# Design review: a nanobody against RimP

The target was RimP from Bacteroidota, a bacterial ribosome maturation factor, and the sequence used may cover only one of its domains.

Target sequence: MIKRQEIEDLIAEQLEGTDQFLVELTINEANKIQVFLDSDSQLTITDCIKVSRQIESNLDREEDDFELNVSSAGLDLPLRKQRQYKKHLNKLMKIKTNNDETLLLRMDKVNDKSIEGIPLKKNKNAKKGAKKQFIELERVEIPFSSIIEGKIEVVF

Starting nanobody (VHH, 117 residues): QVQLVESGGGLVQPGGSLRLSCAASRSLSPSTIGGWYRQAPGKERESVASHVSPGVNVYADSVKGRFTISRDNAKNTVYLQMNSLKPEDTAVYYCTTGDEVTGEESWGQGTQVTVSS

Backbone model:
């Protein structure tokens, strides 16, 4: 059987000395392995290929067949690790807190245990093309412990 | 020298699907990585997806969950299934192969994908 810890160890070995890190690892009952990676800078597809080779070359398909997918963590997925927040400074974020409140936040600071930024509220009286589409609210600090979900708000 | 011919591009509405095919002129070895790159107007070429080996695939962040790469060794063909297409997917898509043992690289001439309403 493919053991989660073995895959984690292989990934850690490959990423040693880099600014890359594991965001999420899943292994289902059919041995479908999904690896999501991120970095403090820019993660490339070549970086993902290197991780896939590290895992594949150290597993025996004759003992256990498997399917392996490696990709970067995407903007369309919620941020899973606190480490991911720092590279998204000054981006618009949708933050859901543990009291079921949802904030649209321009995050401008990441602390060890919290984020800070300016919440935005859509100006319902603004017409399309108006200069002030959002009203800035008073600055807030949000502990990571109170964040249920943080996601980059993609403006098309 | 391996020659690659892409097909399956075209014009599609947002939310639509296309399947790109890349036919190779001869058998691709197990050490050959097949993949797709794309280049939008005025932008640098970027990697989209790679079929590393059977059951092992890699995807760019911008396409994961929407695109699926596959390889049919009997037909010497690499496929890219593109679902939930967006205007930002508009680009010329290039098929590529790289052999990890010999170092041989090949590129197709590209196929245009246009996503607009």
């Amino acid at each position: 059987m493919i053991k989660r810890q073995e895959i984690e160890d292989l990934i850690a070995e490959q990423l040693e000395g880099t600014d890359q890190f594991l965001v999420e690892l899943t292994i289902n009952e059919a041995n479908k392995i999904q690896v999501f990676l991120d970095s403090d800078s820019q993660l490339t597809i070549t970086d993902c290929i290197k991780v896939s080779r590290q895992i594949e070359s150290n597993l025996d398909r004759e003992e256990d067949d498997f399917e392996l997918n490696v990709s970067s963590a995407g903007l369309d997925l919620p941020l899973r690790k606190q480490r991911q927040y720092k590279k998204h400074l000054n981006k618009l974020m949708k933050i859901k807190t543990n009291n079921d409140e949802t904030l649209l936040l321009r995050m401008d600071k990441v602390n060890d245990k919290s984020i800070e930024g300016i919440p935005l509220k859509k100006n319902k009286n603004a017409k399309k093309g108006a200069k002030k589409q959002f009203i800035e609210l008073e600055r807030v600090e949000i502990p990571f412990s109170s964040i249920i979900e943080g996601k980059i708000e993609v403006v098309f | 020298q391996v020659q690659l011919v892409e097909s399956g591009g075209g014009l599609v509405q947002p939310g639509g699907s296309l399947r790109l095919s890349c036919a190779a002129s001869r058998s691709l070895s197990p050490s050959t990585i097949g993949g797709w790159y794309r280049q939008a107007p005025g932008k640098e070429r970027e990697s989209v997806a790679s079929h590393v080996s059977p059951g092992v695939n890699v995807y760019a962040d911008s396409v994961k969950g929407r695109f699926t790469i596959s390889r049919d060794n009997a037909k010497n063909t690499v496929y890219l299934q593109m679902n939930s297409l967006k205007p930002e997917d508009t680009a010329v898509y290039y098929c590529t192969t790289g052999d990890e043992v010999t170092g041989e690289e090949s590129w197709g001439q590209g196929t245009q994908v246009t996503v607009s309403s």

The site was a helical face and the strand beside it. On the helical side, the target offered the hydrophobic I45, C48 and I49, followed by the charged R53 and E56. The starting nanobody laid CDR2 across this surface and paired its backbone with the target's strand at L68 and V70.

All structures and binding effects here were computed, not measured. Each mutant was made from the best design so far, called the template, and compared with it. Mutations always refer to the binder, and both chains are numbered sequentially, without an antibody numbering scheme.

## CDR2 and CDR3 at the helical face

The first mutant was S50T, at a CDR2 serine that only grazed the target's I45 and I49. Computed against the template, it was negative for binding. The model could not place the mutant reliably, so the contacts gave no explanation for the cost of one added methyl group.

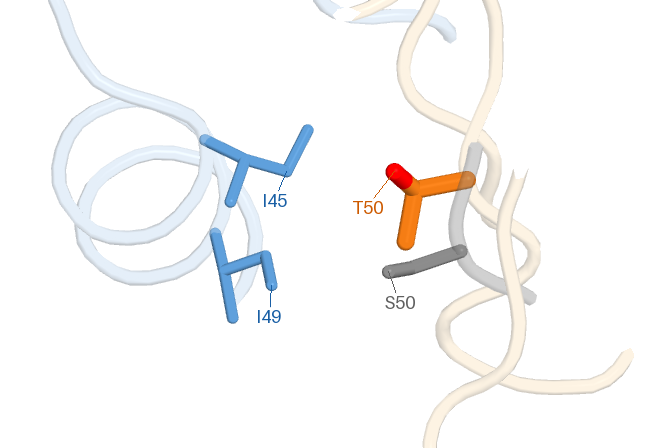
S50T beside the target's I45 and I49, with the old side chain in gray, the new one in orange and target residues in blue. Throughout, dashed lines are the polar contacts of just the one model drawn; the discussion ignores those that don't recur across predictions.

E100D shortened the CDR3 glutamate that formed a salt bridge with the target's R53. It was expected to weaken binding, and its position on the target was uncertain. Aspartate keeps the charge but is one methylene shorter, so reach may have mattered as well as charge.

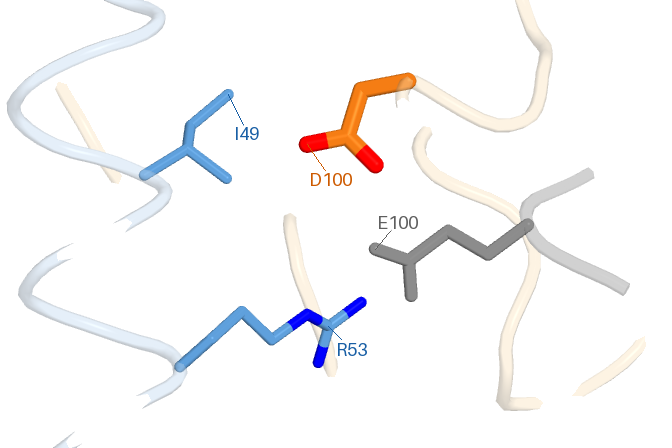
E100D, laid onto the template's pose, with the target's I49 and R53.

E100H replaced the same salt-bridging glutamate with an imidazole ring. In this mutant, interaction with the target was predicted to be disfavoured. No dependable complex emerged, but a mostly neutral histidine would be a poor substitute for a carboxylate opposite arginine.

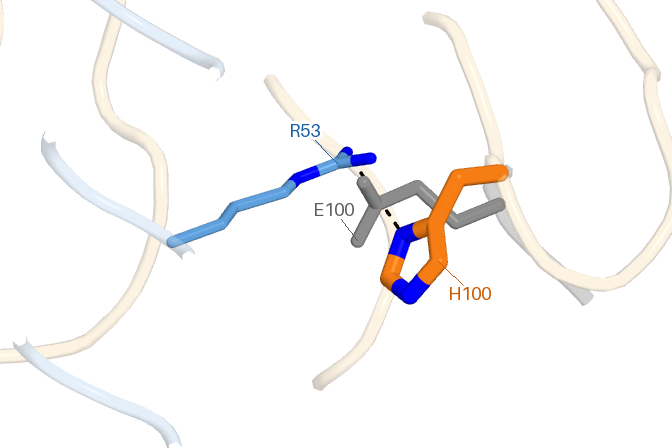
E100H with the target's R53.

S50R put a long, positive side chain where serine had lightly touched the target's I45 and I49. The binder was predicted to bind much less tightly, with no settled binding mode. Arginine was probably too large and too charged for this hydrophobic spot.

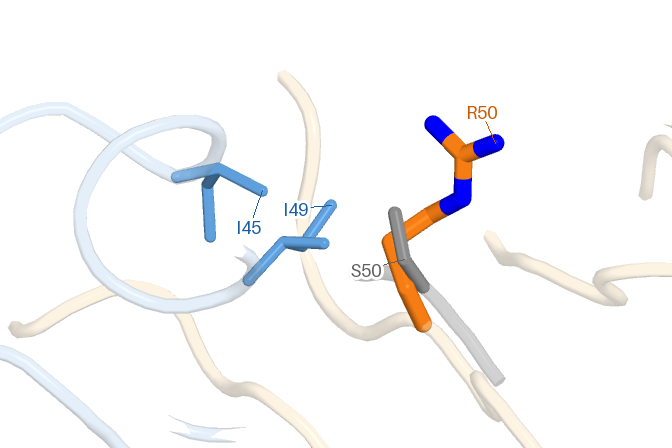
S50R with the target's I45 and I49.

## CDR2 from the helix to the strand edge

V52I+G55F+N57S+Y59F ranged across CDR2. V52 had rested on the target's I49 and R53, with a backbone hydrogen bond to R53, while G55, N57 and Y59 had paired with the target's backbone at L68 and V70. The modelled hold on the target became far looser, and the geometry was unresolved. Losing glycine's freedom may have strained the turn, although no mutation could be blamed individually.

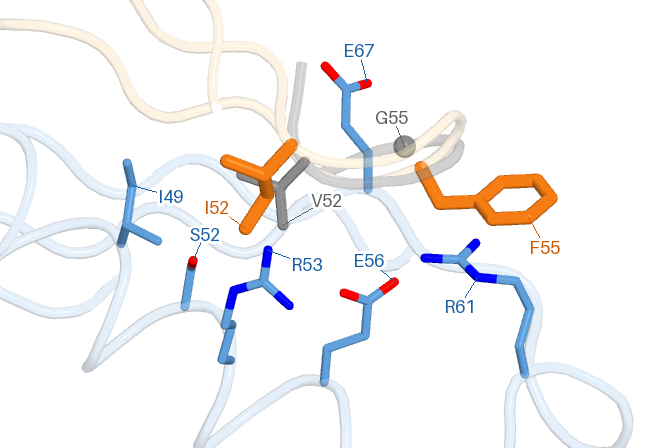
V52I and G55F with the target's I49, R53, E56, R61 and E67.

V52L changed only the valine lying against the target's I49 and R53. The computed effect was strongly negative for binding, and the complex could not be modelled with confidence. Leucine is also hydrophobic, so its extra length or different branching was the likelier problem.

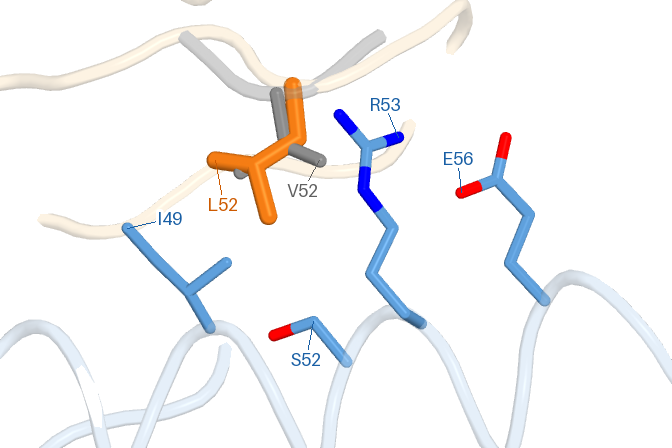
V52L with the target's I49, S52, R53 and E56.

N57K altered the asparagine whose backbone bonded to that of the target's L68 and V70. It was expected to weaken binding sharply, and no reliable placement was found. Lysine can make the same backbone bonds, so the result hinted that the side chain also mattered here.

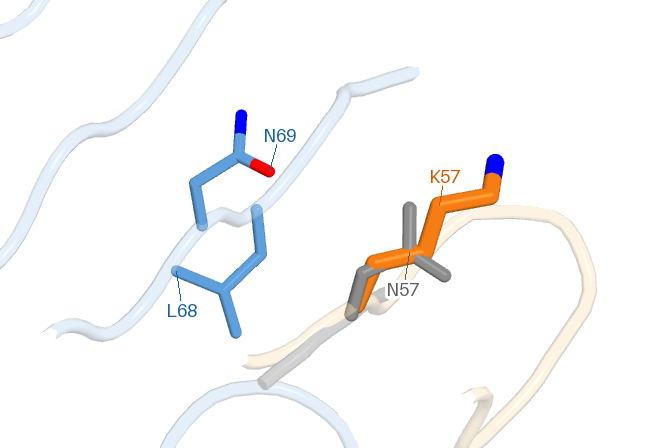
N57K with the target's L68 and N69.

I33V+S53L+N57Q+V58K combined a CDR1 change with three in CDR2. I33 had brushed the target's R53, S53 had hydrogen-bonded to its E56, N57 had paired with its strand, and V58 had sat against its I45, C48 and I49. Interaction was predicted to be heavily disfavoured, with no clear docking arrangement. Putting a charge into the hydrophobic patch and removing the serine hydroxyl were both plausible causes.

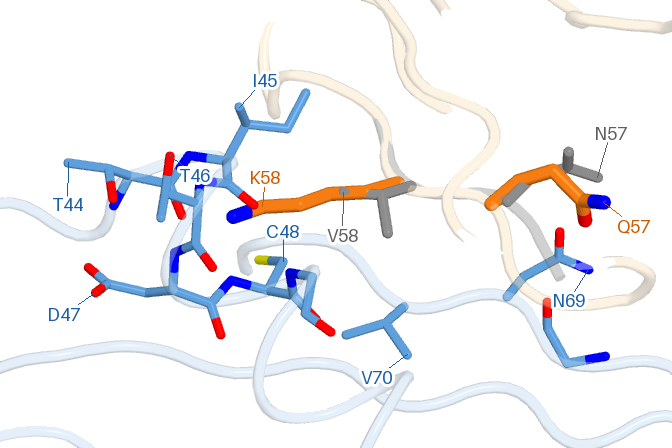
V58K and N57Q, laid onto the template's pose, with the target's I45, C48, I49 and L68 to V70.

I33L+S53N+P54Y+N57Y again changed I33 near the target's R53, S53 at its E56 and N57 on its strand, along with P54, whose backbone bonded to the target's R61. This binder was predicted to bind far less tightly, and its orientation was in doubt. Replacing proline may have relaxed the CDR2 turn, but the four effects could not be separated.

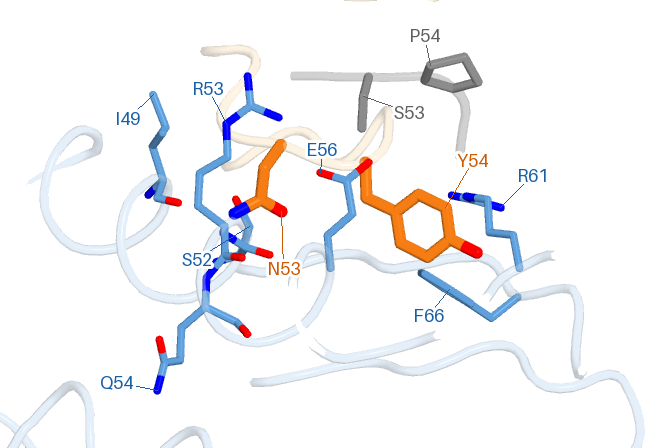
P54Y and S53N, laid onto the template's pose, with the target's R53, E56, R61 and F66.

N57A cut the asparagine paired with the target's L68 and V70 down to a methyl group. It left the predicted hold looser, though by less than lysine had. Without a trustworthy structure the cause stayed open, but retaining the backbone's bonding groups was apparently not enough.

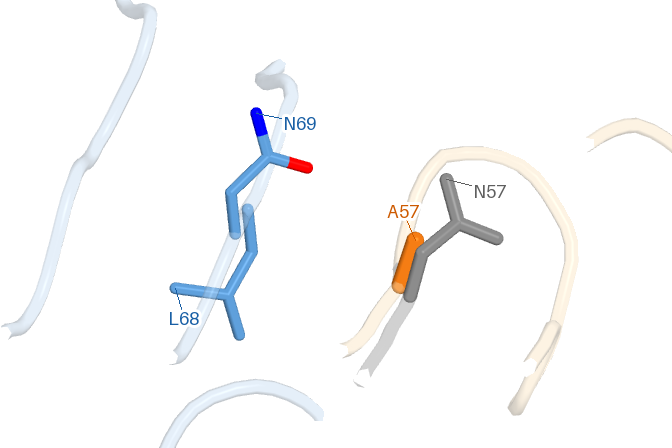
N57A with the target's L68 and N69.

I33N+G55T+V56A+N57S changed I33, at the fringe of the target's R53, the strand-pairing G55 and N57, and V56, which lay against the target's E56 and L68. The computed result was strongly negative for binding and gave no firm pose. Alanine would cover less of the target than valine, and threonine may have distorted the turn, though neither was tested alone.

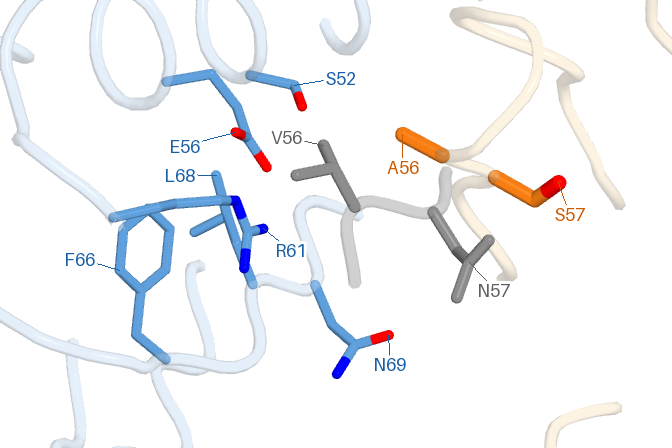
V56A and N57S with the target's E56, F66, L68 and N69.

S50T+V56I+N57Y+G98F enlarged four side chains. S50 had grazed the target's I45 and I49, V56 had touched its E56 and L68, N57 had paired with its strand, and G98 in CDR3 had made no consistent contact. The combination was expected to improve binding and became the template.

I56 kept the valine's contacts and also reached the target's F66. Y57 preserved the backbone pairing and laid its ring against the target's E67. T50 remained marginal, and F98 had no stable partner in this model. Added packing along the strand was a reasonable explanation, but no mutation could be credited alone. S50T had been unfavourable by itself and N57Y had appeared in an unfavourable combination, so context probably mattered.

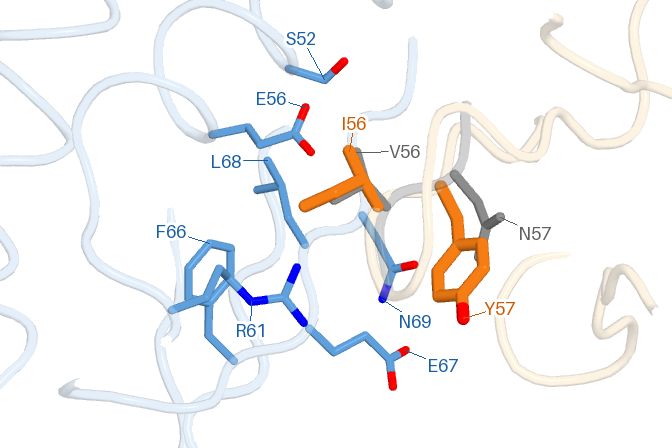
V56I and N57Y with the target's E56, F66, E67, L68 and N69.

Y59N replaced a CDR2 tyrosine that lay against the target's N69 and bonded through its backbone to V70 and S71. Interaction was predicted to be strongly favoured, and the mutation was carried forward. N59 kept the N69 contact and the S71 bond and gained a backbone hydrogen bond to N69, while the V70 pairing dropped out. A small polar residue may have settled more easily against this polar stretch, although the modest contact changes did not fully explain so large a gain.

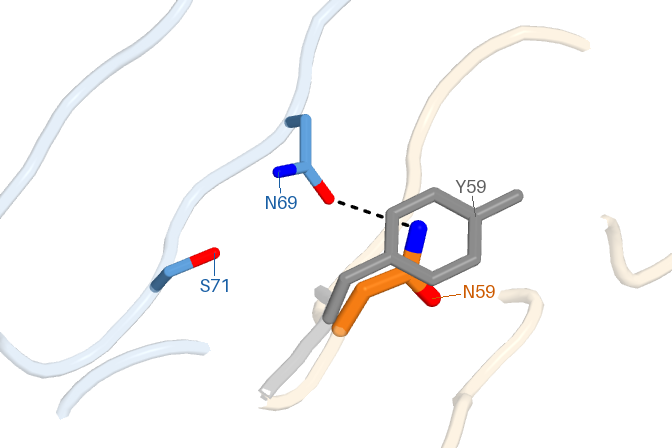
Y59N with the target's N69 and S71.

## The loops around the target's R53 and the adjoining strand

S53F+P54Y+I56V+E100Y introduced three aromatics and restored the original V56. S53 had bonded to the target's E56, P54 to its R61 and E100 to its R53, while I56 had touched its E56, F66 and L68. The binder was predicted to bind much less tightly and had no well-defined position. Losing the hydroxyl and the salt bridge together probably contributed, consistent with the earlier single mutations of E100.

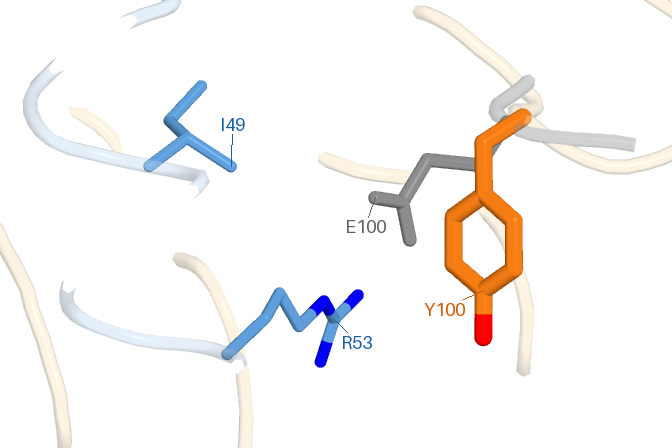
E100Y, laid onto the template's pose, with the target's I49 and R53.

I33P changed the CDR1 isoleucine that by then rested on the target's I49. It left the modelled hold tighter and joined the template. Proline kept the I49 contact, and the target's R53 gained hydrogen bonds from the binder's S53 and the backbone of its S31. The binder's N59 regained backbone pairing with the target's V70 but lost its N69 packing and S71 bond, and the binder's V58 lost contact with V70. Proline's restricted backbone may have shaped CDR1 to meet the arginine.

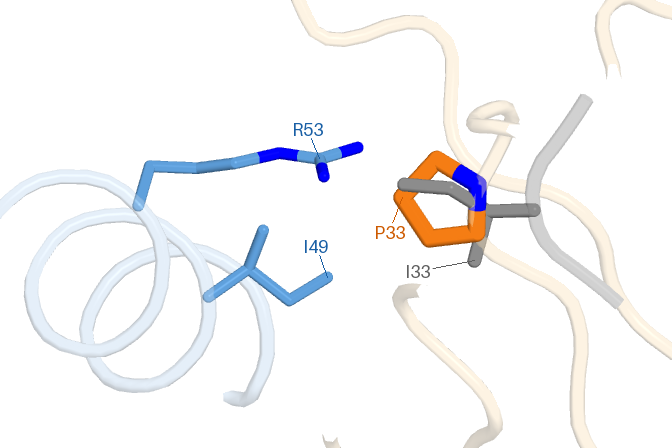
I33P with the target's I49 and R53.

Y57H put a smaller ring in place of the tyrosine that covered the target's E67 and paired with its L68 and V70. The computed effect was strongly negative for binding, with no credible pose. This single change suggested that tyrosine's larger ring or its hydroxyl mattered in this template.

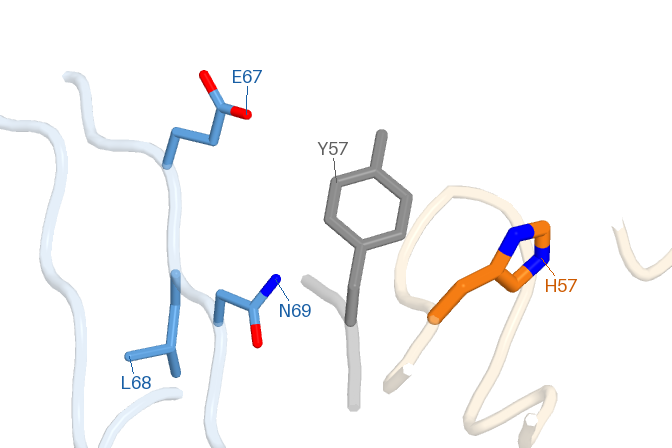
Y57H with the target's E67, L68 and N69.

P33I+Y57N+N59Y+F98R restored three starting residues and added an arginine to CDR3. P33 had touched the target's I49, Y57 and N59 had bonded along its strand, and F98 had come to lie on its I45 and I49. The set was expected to weaken binding greatly, and the complex was poorly defined. It undid two individually favourable mutations and placed a charge by the hydrophobic patch, so several causes were likely.

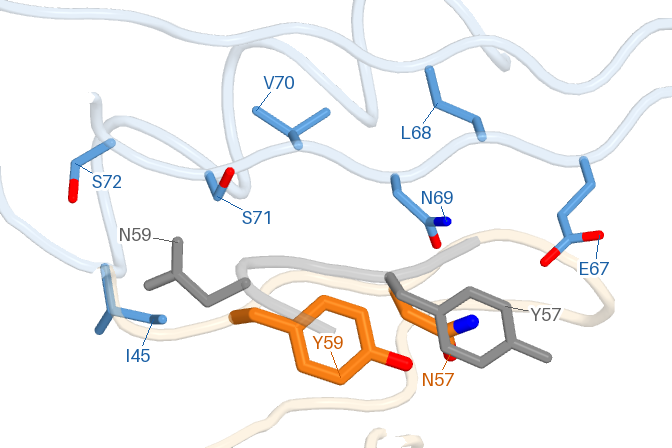
N59Y and Y57N with the target's I45 and E67 to S72.

S53T added a methyl group to the CDR2 serine that hydrogen-bonded to the target's R53 and E56. Interaction was predicted to be strongly disfavoured, and the binder could not be placed with assurance. Threonine retains the hydroxyl, so its branch may have crowded the site or turned that group away from its partners.

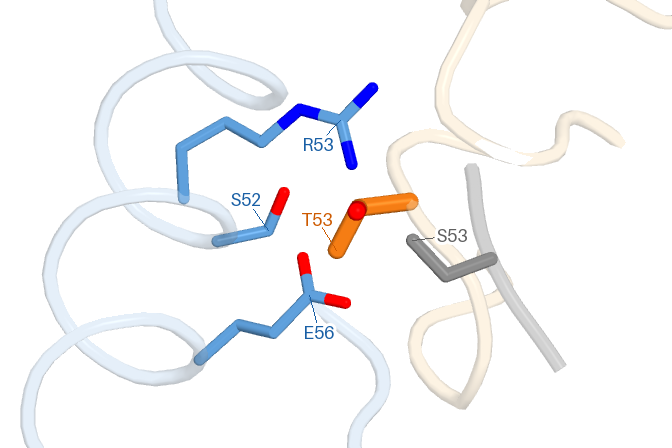
S53T, laid onto the template's pose, with the target's S52, R53 and E56.

## The whole interface

The best design was I33P+S50T+V56I+N57Y+Y59N+G98F. It was predicted to bind far better than the starting nanobody, with a confidently modelled interface.

Final sequence: QVQLVESGGGLVQPGGSLRLSCAASRSLSPSTPGGWYRQAPGKERESVATHVSPGIYVNADSVKGRFTISRDNAKNTVYLQMNSLKPEDTAVYYCTTFDEVTGEESWGQGTQVTVSS

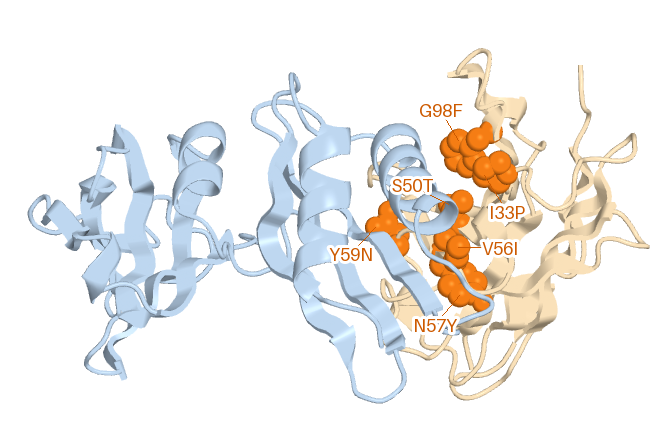
The final complex, with the target in pale blue, the binder in pale orange and the side chains that differ from the start as orange spheres.

At the target's hydrophobic patch of I45, C48 and I49, the predictions favoured nonpolar cover from the binder's P33, V52, V58 and F98. At the target's R53 and E56, they favoured precisely sized polar partners: serine at binder position 53 and glutamate at 100. Along the target's strand, they favoured backbone pairing through the binder's G55, Y57 and N59, with I56 against the target's L68, tyrosine over its E67 and a small amide beside its N69. The binder's framework residue D61 added hydrogen bonds to the target's N69 and S71.

The predictions argued against positive charges near the hydrophobic patch and against apparently conservative swaps such as V52L, S53T, Y57H and E100D. They also favoured leaving the binder's P54 and G55 turn intact, although that evidence came only from combined mutations.